Side-chain swaps in an antibody against a DNA ligase D phosphoesterase domain

The starting design is an antibody Fv with these heavy and light chains: VH: EVQLVESGGGLVQPGGSLRLSCAASGYTFNTRVIHWVRQAPGKGLEWVGMIFVFNGNTRFNPNFKDRFTISADTSKNTAYLQMNSLRAEDTAVYYCATEDTRDFGFDYWGQGTLVTVSS VL: DIQMTQSPSSLSASVGDRVTITCKSSQSLYFSEYSINFLAWYQQKPGKAPKLLIYWASKLESGVPSRFSGSGSGTDFTLTISSLQPEDFATYYCQQVLSDPLTFGQGTKVEIK

It sits against a DNA ligase D 3'-phosphoesterase domain-containing protein from Acidobacteriaceae: MEAEPRRHVFRERAYAMKKHDATRLHYDLRLEWNGVLLSWALPVGPSCYAGVYREAIEMEDHRLAYLLFEGVHETGPIMRWDCGTWEPHPESDDAAGSLSRGILRFTLRGEKLKGSWTLTRTNARTSTSKPIWMLCKDRDAFAESRPGKCILEEQPNSITKKTMVQIVQAWTSPRDKHERQTKLFDM

Computed backbone of the complex, before any changes:
């Protein structure tokens, strides 16, 4: 048996796209950088068509632990819609410099979203003063070319193949919470 | 059932090193964050650091000035705390705990392992 | 870094008393995107590991007796035991889980008179 080389997982930069069924359905982009998740809220979600721009509202950085969250917040259920890795393009220096200059170009290696993407900050802000960026799919082999396609409709479920209903049901299952709590108080 | 078991504590002289182990079972190892928390005798809880087992990234309390490192071996479902250049003030019970990524509480804790640093 | 300050550091109370423990953070723990305060409470009995009581400032962990409740928002939080029982003799800790480094309050020892 040949020995496999050891994997250095700390060198991979994690990517996630969340689907959040809040007051209004939206998607959340998470890009791991320097110990946090850089975060944007996408009211309409991403598009795989090159040249289509989608709003991306800059949000507060998240702890890395949030990468894996799938469940129910007080604002509604959240699914892990896509996951994988990302890396900035060389011209983006590092993510901190790119955020300051208002342009981040990067590659996604997701289960659903792939290839090259660009985030560009606009001068616009939300009513709560959050910066508005635009997310655009770059032209490459992964850009959608067929008319009338929407990956959000074609692949609506979590990376674990769960619907939003199934996620809510699993979250309220008494088995998982009951077993955990019984052990806490069996002393 | 989720279970965490620490080991590797003991008596060590100042300047010495120890490696603590946290053996995990009852869940898919790379789906939770593992934290190390210490408690000096008669004192409160102090966060030491964490490993996000999913991708190997670590975070540390800056008070430890790079003397400690955290790693994991997914083939053994075990996380490690390597402590170097130990000082008397490092004397504590060391716990490992999982962070529940559904409600972000530290929901499972090991029993703790005592590290004593004395001349 | 976010500092957590508990008060009082200790207290004595009788079985049946209402007990209130406060926790202040140096920065707001309210995360508006989720409408959550990232504050947890733990109970620790002598010689044992802490046990999670409350997450998101006000949500009881499963199986925690209903006499425990958490309240507050932003920088000011309260753990309340509505009718103290003999088994509630312990030290209680608050913890912020908003940002690294994660930090605990210094603890509040509750003694049964």
């Amino acid at each position: 048996m040949e020995a496999e080389p050891r994997r250095h997982v700390f060198r991979e930069r994690a990517y996630a796209m969340k689907k959040h069924d809040a007051t209004r359905l939206h998607y959340d982009l998470r890009l791991e950088w320097n110990g946090v998740l850089l975060s944007w809220a996408l009211p309409v979600g991403p598009s795989c068509y090159a040249g289509v721009y989608r709003e991306a509202i800059e949000m507060e950085d998240h702890r890395l632990a949030y990468l894996l969250f799938e469940g129910v917040h007080e604002t509604g259920p959240i699914m892990r819609w896509d996951c994988g890795t990302w890396e900035p393009h060389p011209e983006s220096d590092d993510a901190a410099g790119s955020l300051s200059r208002g342009i981040l170009r990067f590659t996604l290696r997701g289960e659903k979203l792939k290839g090259s993407w660009t985030l560009t900050r606009t001068n616009a802000r939300t009513s709560t003063s959050k910066p508005i960026w635009m997310l655009c799919k770059d032209r490459d082999a992964f850009a959608e070319s067929r008319p009338g396609k929407c990956i959000l409709e074609e692949q609506p479920n979590s990376i674990t193949k769960k619907t939003m209903v199934q996620i809510v049901q699993a979250w309220t299952s008494p088995r998982d919470k009951h077993e955990r709590q019984t052990k806490l108080f069996d002393m | 059932e989720v279970q965490l078991v620490e080991s590797g504590g003991g008596l060590v002289q100042p300047g010495g090193s120890l490696r603590l182990s946290c053996a995990a079972s009852g869940y898919t190892f790379n789906t939770r964050v593992i934290h190390w928390v210490r408690q000096a005798p008669g004192k409160g809880l102090e966060w030491v650091g964490m490993i996000f087992v999913f991708n190997g990234n670590t975070r540390f309390n800056p008070n430890f000035k790079d003397r400690f490192t955290i790693s994991a071996d997914t083939s053994k479902n075990t996380a490690y705390l390597q402590m170097n250049s130990l000082r008397a003030e490092d004397t504590a019970v060391y716990y490992c705990a999982t962070e529940d990524t559904r409600d972000f509480g530290f929901d499972y804790w090991g029993q703790g392992t005592l590290v004593t640093v004395s001349s | 870094d976010i500092q957590m300050t508990q008060s009082p550091s200790s207290l004595s109370a009788s079985v049946g008393d209402r007990v209130t423990i406060t926790c202040k953070s140096s920065q707001s723990l309210y995360f508006s995107e989720y409408s959550i305060n990232f504050l947890a409470w733990y109970q620790q009995k002598p010689g044992k590991a802490p046990k999670l009581l409350i997450y998101w400032a006000s949500k009881l962990e499963s199986g925690v007796p209903s006499r425990f409740s958490g309240s507050g928002s932003g920088t000011d939080f309260t753990l309340t035991i509505s009718s103290l029982q003999p088994e509630d003799f312990a030290t209680y800790y608050c913890q912020q889980v908003l940002s690294d480094p994660l930090t605990f309050g210094q603890g509040t020892k509750v003694e049964i008179k």

Numbering runs sequentially along each chain, and residues marked heavy or light are the binder's. The heavy loops cover a largely hydrophobic target stretch from Leu64 to Phe69, light CDR-L1 lies against target His62 and His73, and acidic binder residues pair with target Arg63 and Arg180. All structures and outcomes here are computed rather than measured, and real binding may differ. Each round alters the incumbent, the best design so far.

1. Problem: Heavy Phe52 in CDR-H2 rests on target Leu64, Leu67 and Leu68. How does binding shift, if at all, with p.Phe52Trp? Solution: It is predicted to shift sharply downward. No reliable pose emerges, perhaps because the larger ring cannot fit among these leucines.

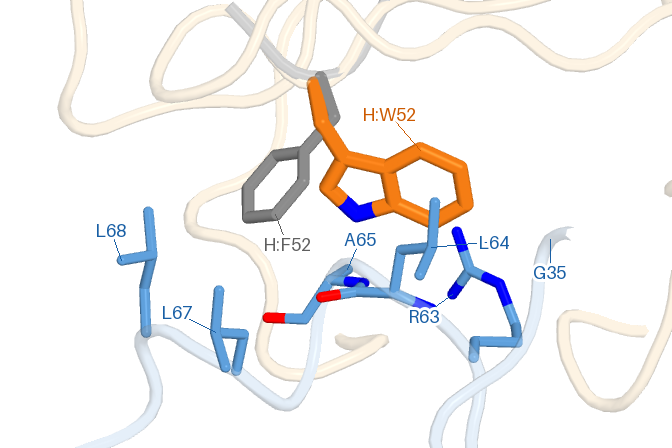
Heavy p.Phe52Trp is overlaid on the incumbent's pose near target Leu64, Leu67 and Leu68, with the old side chain gray, the new orange and target residues blue. Here and below, any dashes link polar atoms that lie close in one sampled model; the text goes by what most predictions agree on, which may be fewer bonds.

2. Problem: Heavy Asn30 grazes target Leu68, and light Ser99 grazes target Arg63. Does heavy p.Asn30Ser with light p.Ser99Pro help or hurt? Solution: It hurts predicted binding badly, leaving the binder's placement uncertain. Proline may distort CDR-L3, but neither swap is tested alone.

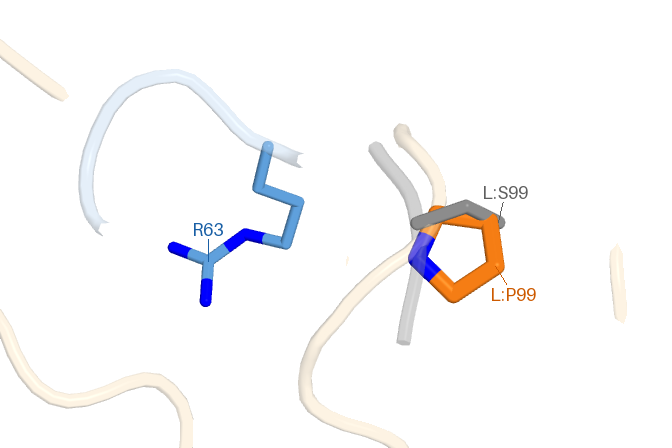
Light p.Ser99Pro is overlaid beside target Arg63.

3. Problem: Heavy Arg59 lies against target Gly35, and light Phe31 against target Glu60 and His62. What is the likely effect of heavy p.Arg59His with light p.Phe31His? Solution: Likely a large loss in binding, with no dependable pose. Histidine is shorter than arginine and more polar than phenylalanine, so either site could suffer.

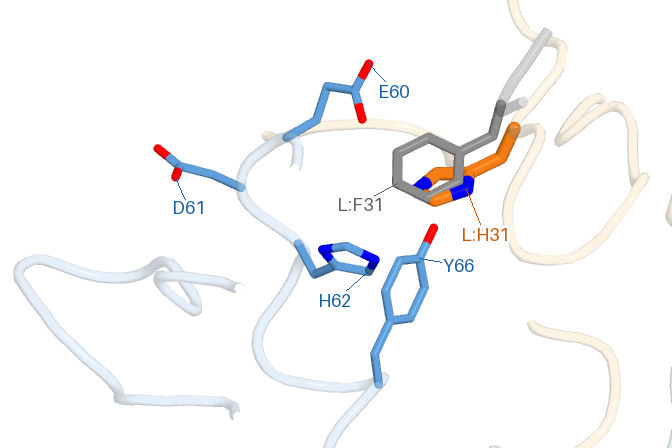
Light p.Phe31His appears with target Glu60, Asp61, His62 and Tyr66.

4. Problem: Light Phe38 in CDR-L1 leans on target Tyr66. What happens to binding with p.Phe38Thr? Solution: Predicted binding decreases greatly, and the binder finds no clear seat. Small, branched threonine probably cannot replace the packing between aromatic rings.

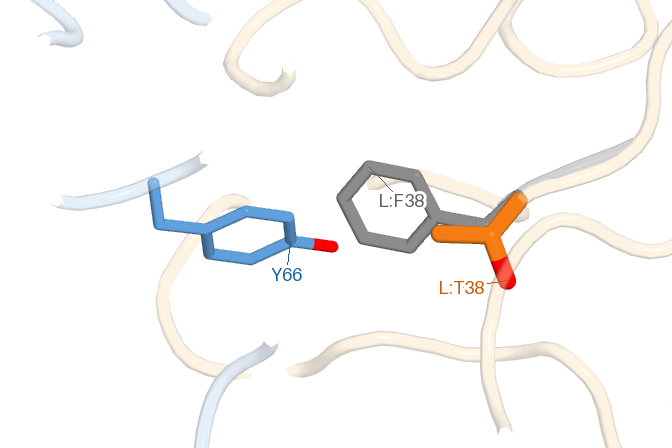
Light p.Phe38Thr is overlaid beside target Tyr66.

5. Problem: Heavy Arg102 touches target Trp171 and pairs with Asp176, while light Glu61 pairs with target Arg180 and touches Leu184. Does heavy p.Arg102Lys with light p.Glu61Arg enhance binding? Solution: No, it greatly reduces predicted binding, and no trustworthy complex forms. The new arginine may repel target Arg180, though the heavy chain's loss of a flat guanidinium group could also matter.

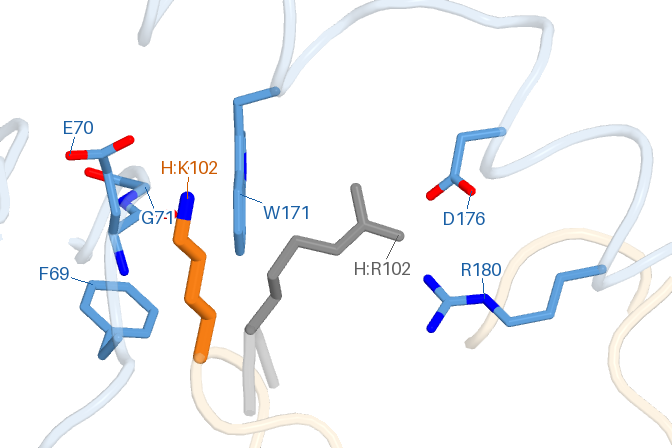
Heavy p.Arg102Lys is overlaid near target Trp171, Asp176 and Arg180.

6. Problem: Light Ser35 in CDR-L1 only brushes target Glu74 and Thr75. Does p.Ser35Pro tighten or loosen the modelled complex? Solution: It loosens it severely, leaving the pose unresolved. With so little direct contact to lose, the likelier cause is proline's restricted backbone disturbing the loop.

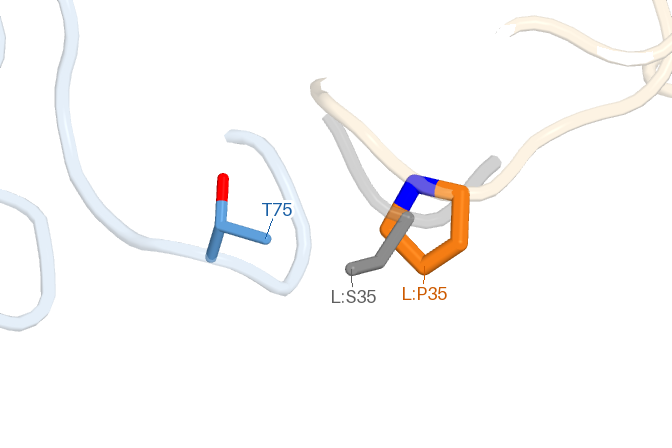
Light p.Ser35Pro appears with target Thr75.

7. Problem: In CDR-H3, heavy Phe104 nestles against target Ala65, Tyr66 and Phe69, and heavy Tyr108 against target Arg180. How does binding shift with p.Phe104Asp and p.Tyr108Phe together? Solution: Computed binding shifts far downward, without a credible pose. Putting a charge on a hydrophobic patch is the more plausible cause, although the swaps are not separated.

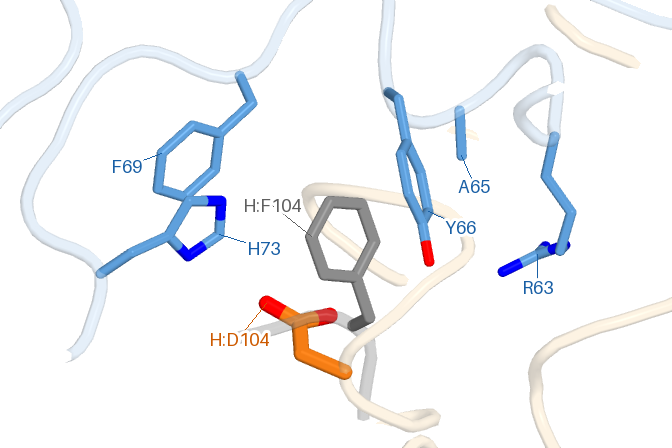
Heavy p.Phe104Asp is overlaid near target Ala65, Tyr66 and Phe69.

8. Problem: Light Lys59 in CDR-L2 forms a salt bridge with target Glu74. Does p.Lys59Tyr help or hurt? Solution: It is predicted to hurt greatly. The binder cannot be placed reliably, possibly because neutral tyrosine gives up the charge pairing.

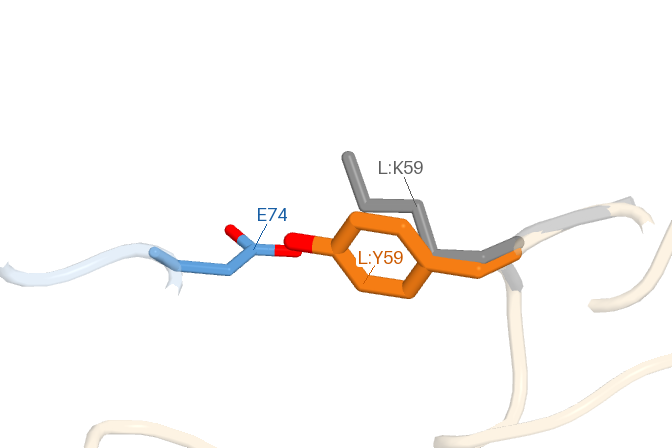
Light p.Lys59Tyr is overlaid beside target Glu74.

9. Problem: Heavy Val53 makes no lasting target contact, while heavy Asp107 forms a salt bridge with target Arg180. What is the likely effect of p.Val53Ile with p.Asp107Glu? Solution: Likely a large loss in binding, so the starting design remains the incumbent. No clear pose results. Both swaps preserve chemistry while adding a carbon, which suggests a problem of fit at one site or both.

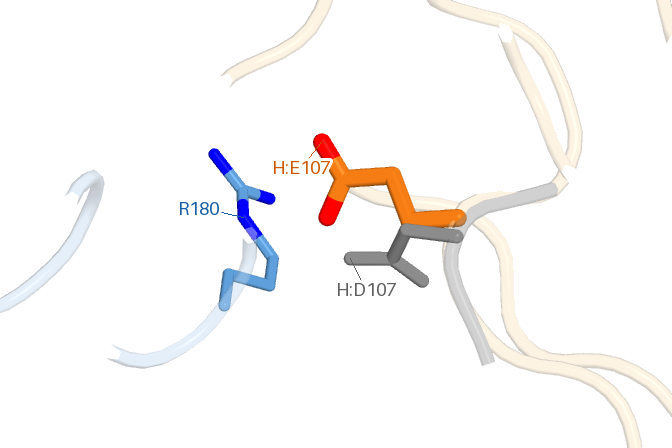
Heavy p.Asp107Glu is overlaid beside target Arg180.

10. Problem: Heavy Phe54 in CDR-H2 rests on target Leu68. What happens to binding with p.Phe54Tyr? Solution: Predicted binding increases, and this variant becomes the incumbent. Tyrosine reaches target Leu67 as well as Leu68, and the pose shifts. Heavy Asp103 gains a salt bridge to target Arg175, while heavy Arg102 and Asp107 lose theirs to target Asp176 and Arg180, and light Trp56 leaves target His73. Broader coverage of the leucines may explain the gain.

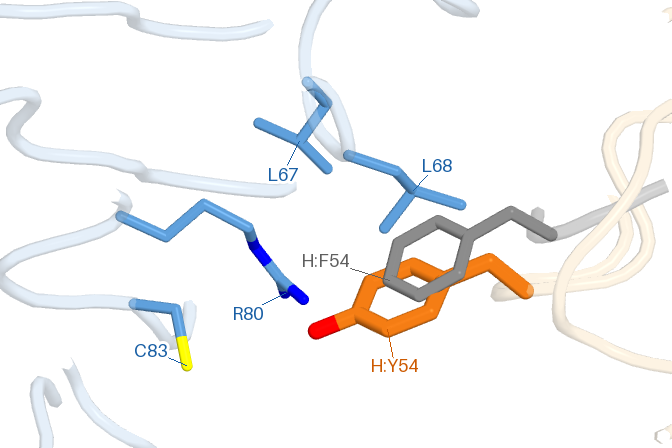
Heavy p.Phe54Tyr appears with target Leu67, Leu68, Arg80 and Cys83.

11. Problem: Heavy Asn57 hydrogen-bonds to target Glu32, and heavy Thr101 skims target Ala65, Leu68 and Phe69. Does p.Asn57Ser with p.Thr101Pro enhance binding? Solution: Yes, it enhances predicted binding, and both swaps join the incumbent. Serine keeps the bond to target Glu32, and proline just brushes Phe69. As the pose adjusts, heavy Arg59 bonds to the target's Gly35 backbone, light Tyr34 meets target His20 and light Trp56 regains target His73, while light Glu33 loses its bond to target His62. Proline may steady CDR-H3, or serine may allow a closer fit, but neither can be credited alone.

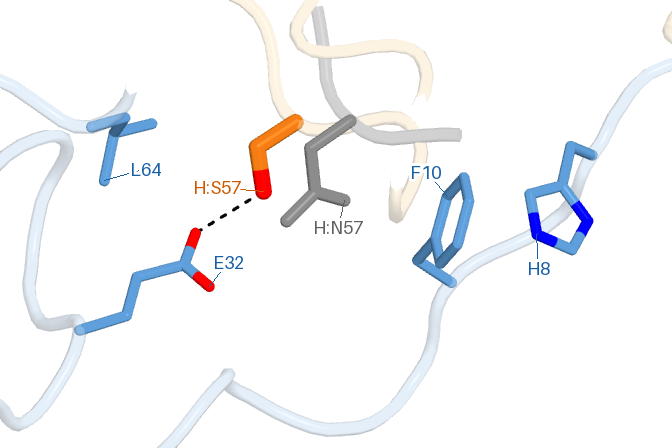
Heavy p.Asn57Ser appears with target Phe10, Glu32 and Leu64.

12. Problem: Light Tyr34 sits among target His20, His62, Tyr66, His73 and Ile78, hydrogen-bonding to Arg30 and His62. Light Ser99 grazes target Arg63. Does p.Tyr34Phe with p.Ser99Ala tighten or loosen the modelled complex? Solution: It loosens it greatly, and the pose becomes uncertain. Losing tyrosine's hydroxyl probably matters, though alanine may contribute.

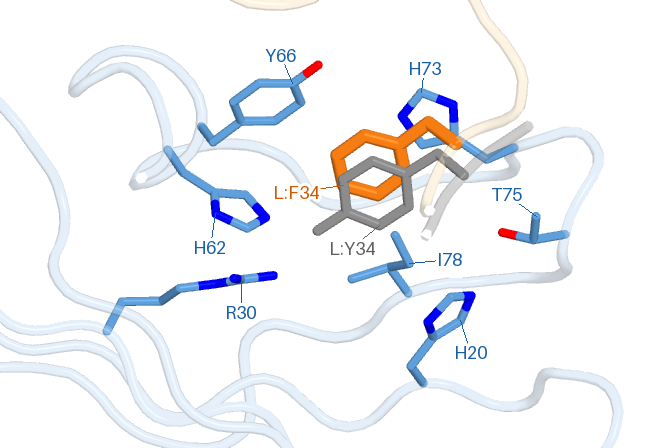
Light p.Tyr34Phe appears with target His20, Arg30, His62 and His73.

13. Problem: Heavy Ser57 hydrogen-bonds to target Glu32. How does binding shift with p.Ser57Asp? Solution: It is expected to shift steeply downward, with no settled pose. Serine and asparagine can both donate a hydrogen bond to glutamate, whereas charged aspartate probably repels it.

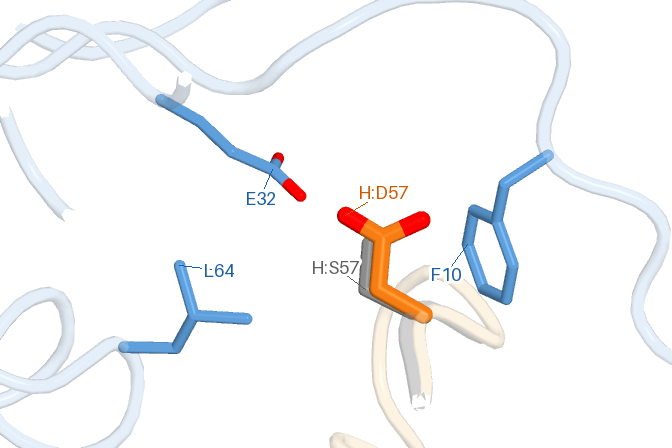
Heavy p.Ser57Asp is overlaid near target Phe10, Glu32 and Leu64.

14. Problem: Light Tyr34 fills its histidine-lined site, bonded to target Arg30 and His62. Does p.Tyr34His help or hurt? Solution: It hurts modelled binding severely, and no convincing placement remains. Histidine can form hydrogen bonds but is probably too short to reproduce tyrosine's.

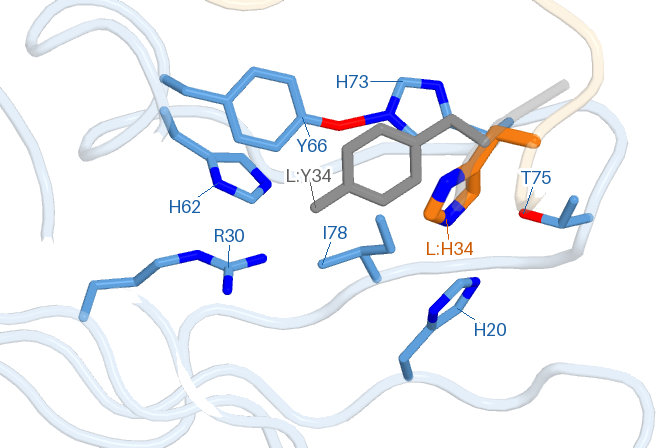
Light p.Tyr34His is overlaid near target His20, Arg30 and His62.

15. Problem: Light Tyr34 bonds to target Arg30 and His62, and nearby light Ile36 touches target His73. What is the likely effect of p.Tyr34Phe with p.Ile36Val? Solution: Likely a loss in binding, although a shifted pose survives. Phenylalanine keeps only target Tyr66 and His73, and valine makes no steady contact. Among other changes, heavy Arg102 replaces heavy Phe104 against target Phe69. The hydroxyl again seems important, but the milder loss than in round 12 suggests that the accompanying swaps matter too.

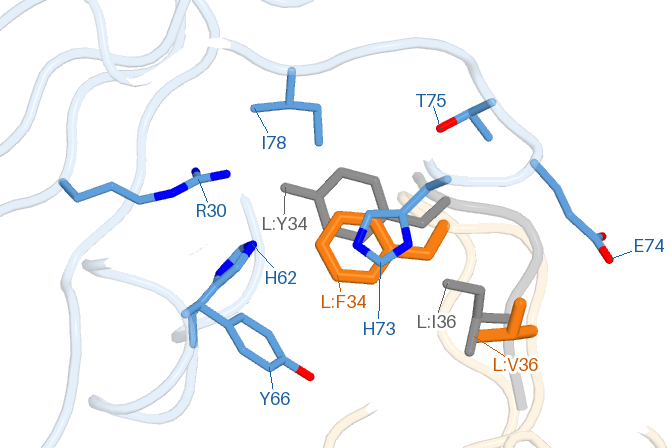
Light p.Tyr34Phe and p.Ile36Val appear with target Arg30, His62, Tyr66 and His73.

16. Problem: Light Ser62 in CDR-L2 now only skims target Arg175 and Gln181. Does p.Ser62Leu tighten or loosen the modelled complex? Solution: Neither to any clear degree, so the incumbent stays. Leucine finds no lasting partner. In the shifted pose, heavy Pro101 meets target Leu68 and the light Val97 backbone bonds to target Arg63, while heavy Arg59 loses its bond to target Gly35. These changes may roughly cancel.

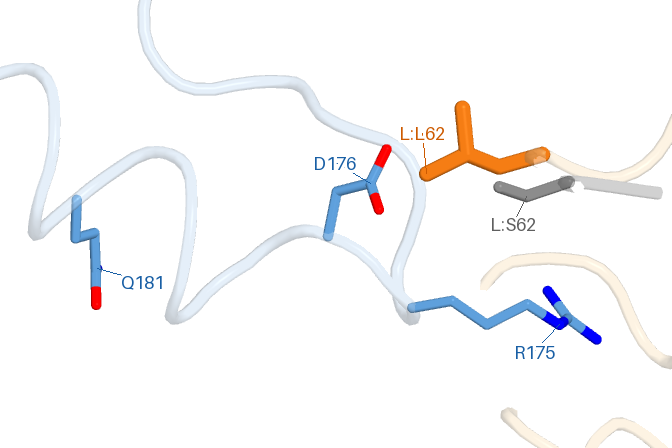
Light p.Ser62Leu appears with target Arg175, Asp176 and Gln181.

The best design is that of round 11, carrying heavy p.Phe54Tyr, p.Asn57Ser and p.Thr101Pro. Its interface is modelled with confidence, and it is predicted to be far better than the start: VH: EVQLVESGGGLVQPGGSLRLSCAASGYTFNTRVIHWVRQAPGKGLEWVGMIFVYNGSTRFNPNFKDRFTISADTSKNTAYLQMNSLRAEDTAVYYCATEDPRDFGFDYWGQGTLVTVSS VL: DIQMTQSPSSLSASVGDRVTITCKSSQSLYFSEYSINFLAWYQQKPGKAPKLLIYWASKLESGVPSRFSGSGSGTDFTLTISSLQPEDFATYYCQQVLSDPLTFGQGTKVEIK

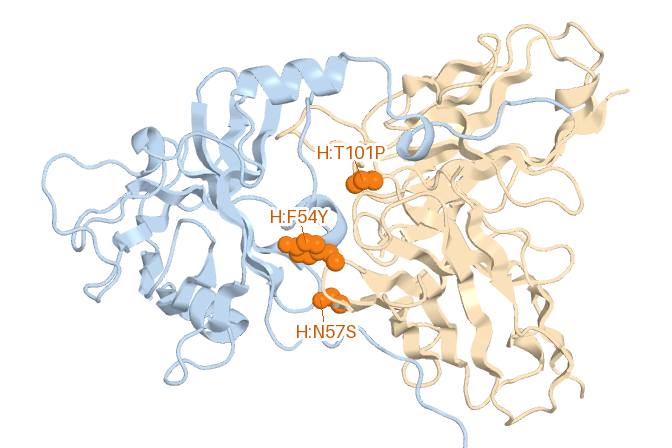
The final complex shows the target pale blue, the binder pale orange and the side chains that differ from the start as orange spheres.

Against this target, the predictions favor aromatic cover for the stretch from Leu64 to Phe69, supplied by heavy Phe52, Tyr54 and Phe104. They favor a neutral hydrogen-bond donor at heavy position 57 facing target Glu32, with serine doing best in the company of heavy Pro101. Light position 34 appears to need tyrosine's ring and hydroxyl to reach target Arg30 and His62. Complementary charges complete the interface: heavy Glu99 and light Asp100 meet target Arg63, heavy Asp100 and Asp103 meet target Arg180, and light Lys59 meets target Glu74.

The predictions disfavor tryptophan at heavy 52, an acid at heavy 57, histidine at light 34, proline at light 35, threonine at light 38 and tyrosine at light 59. Less certainly, since the evidence comes from paired swaps, they also discourage an acid at heavy 104 and a charge reversal at light 61.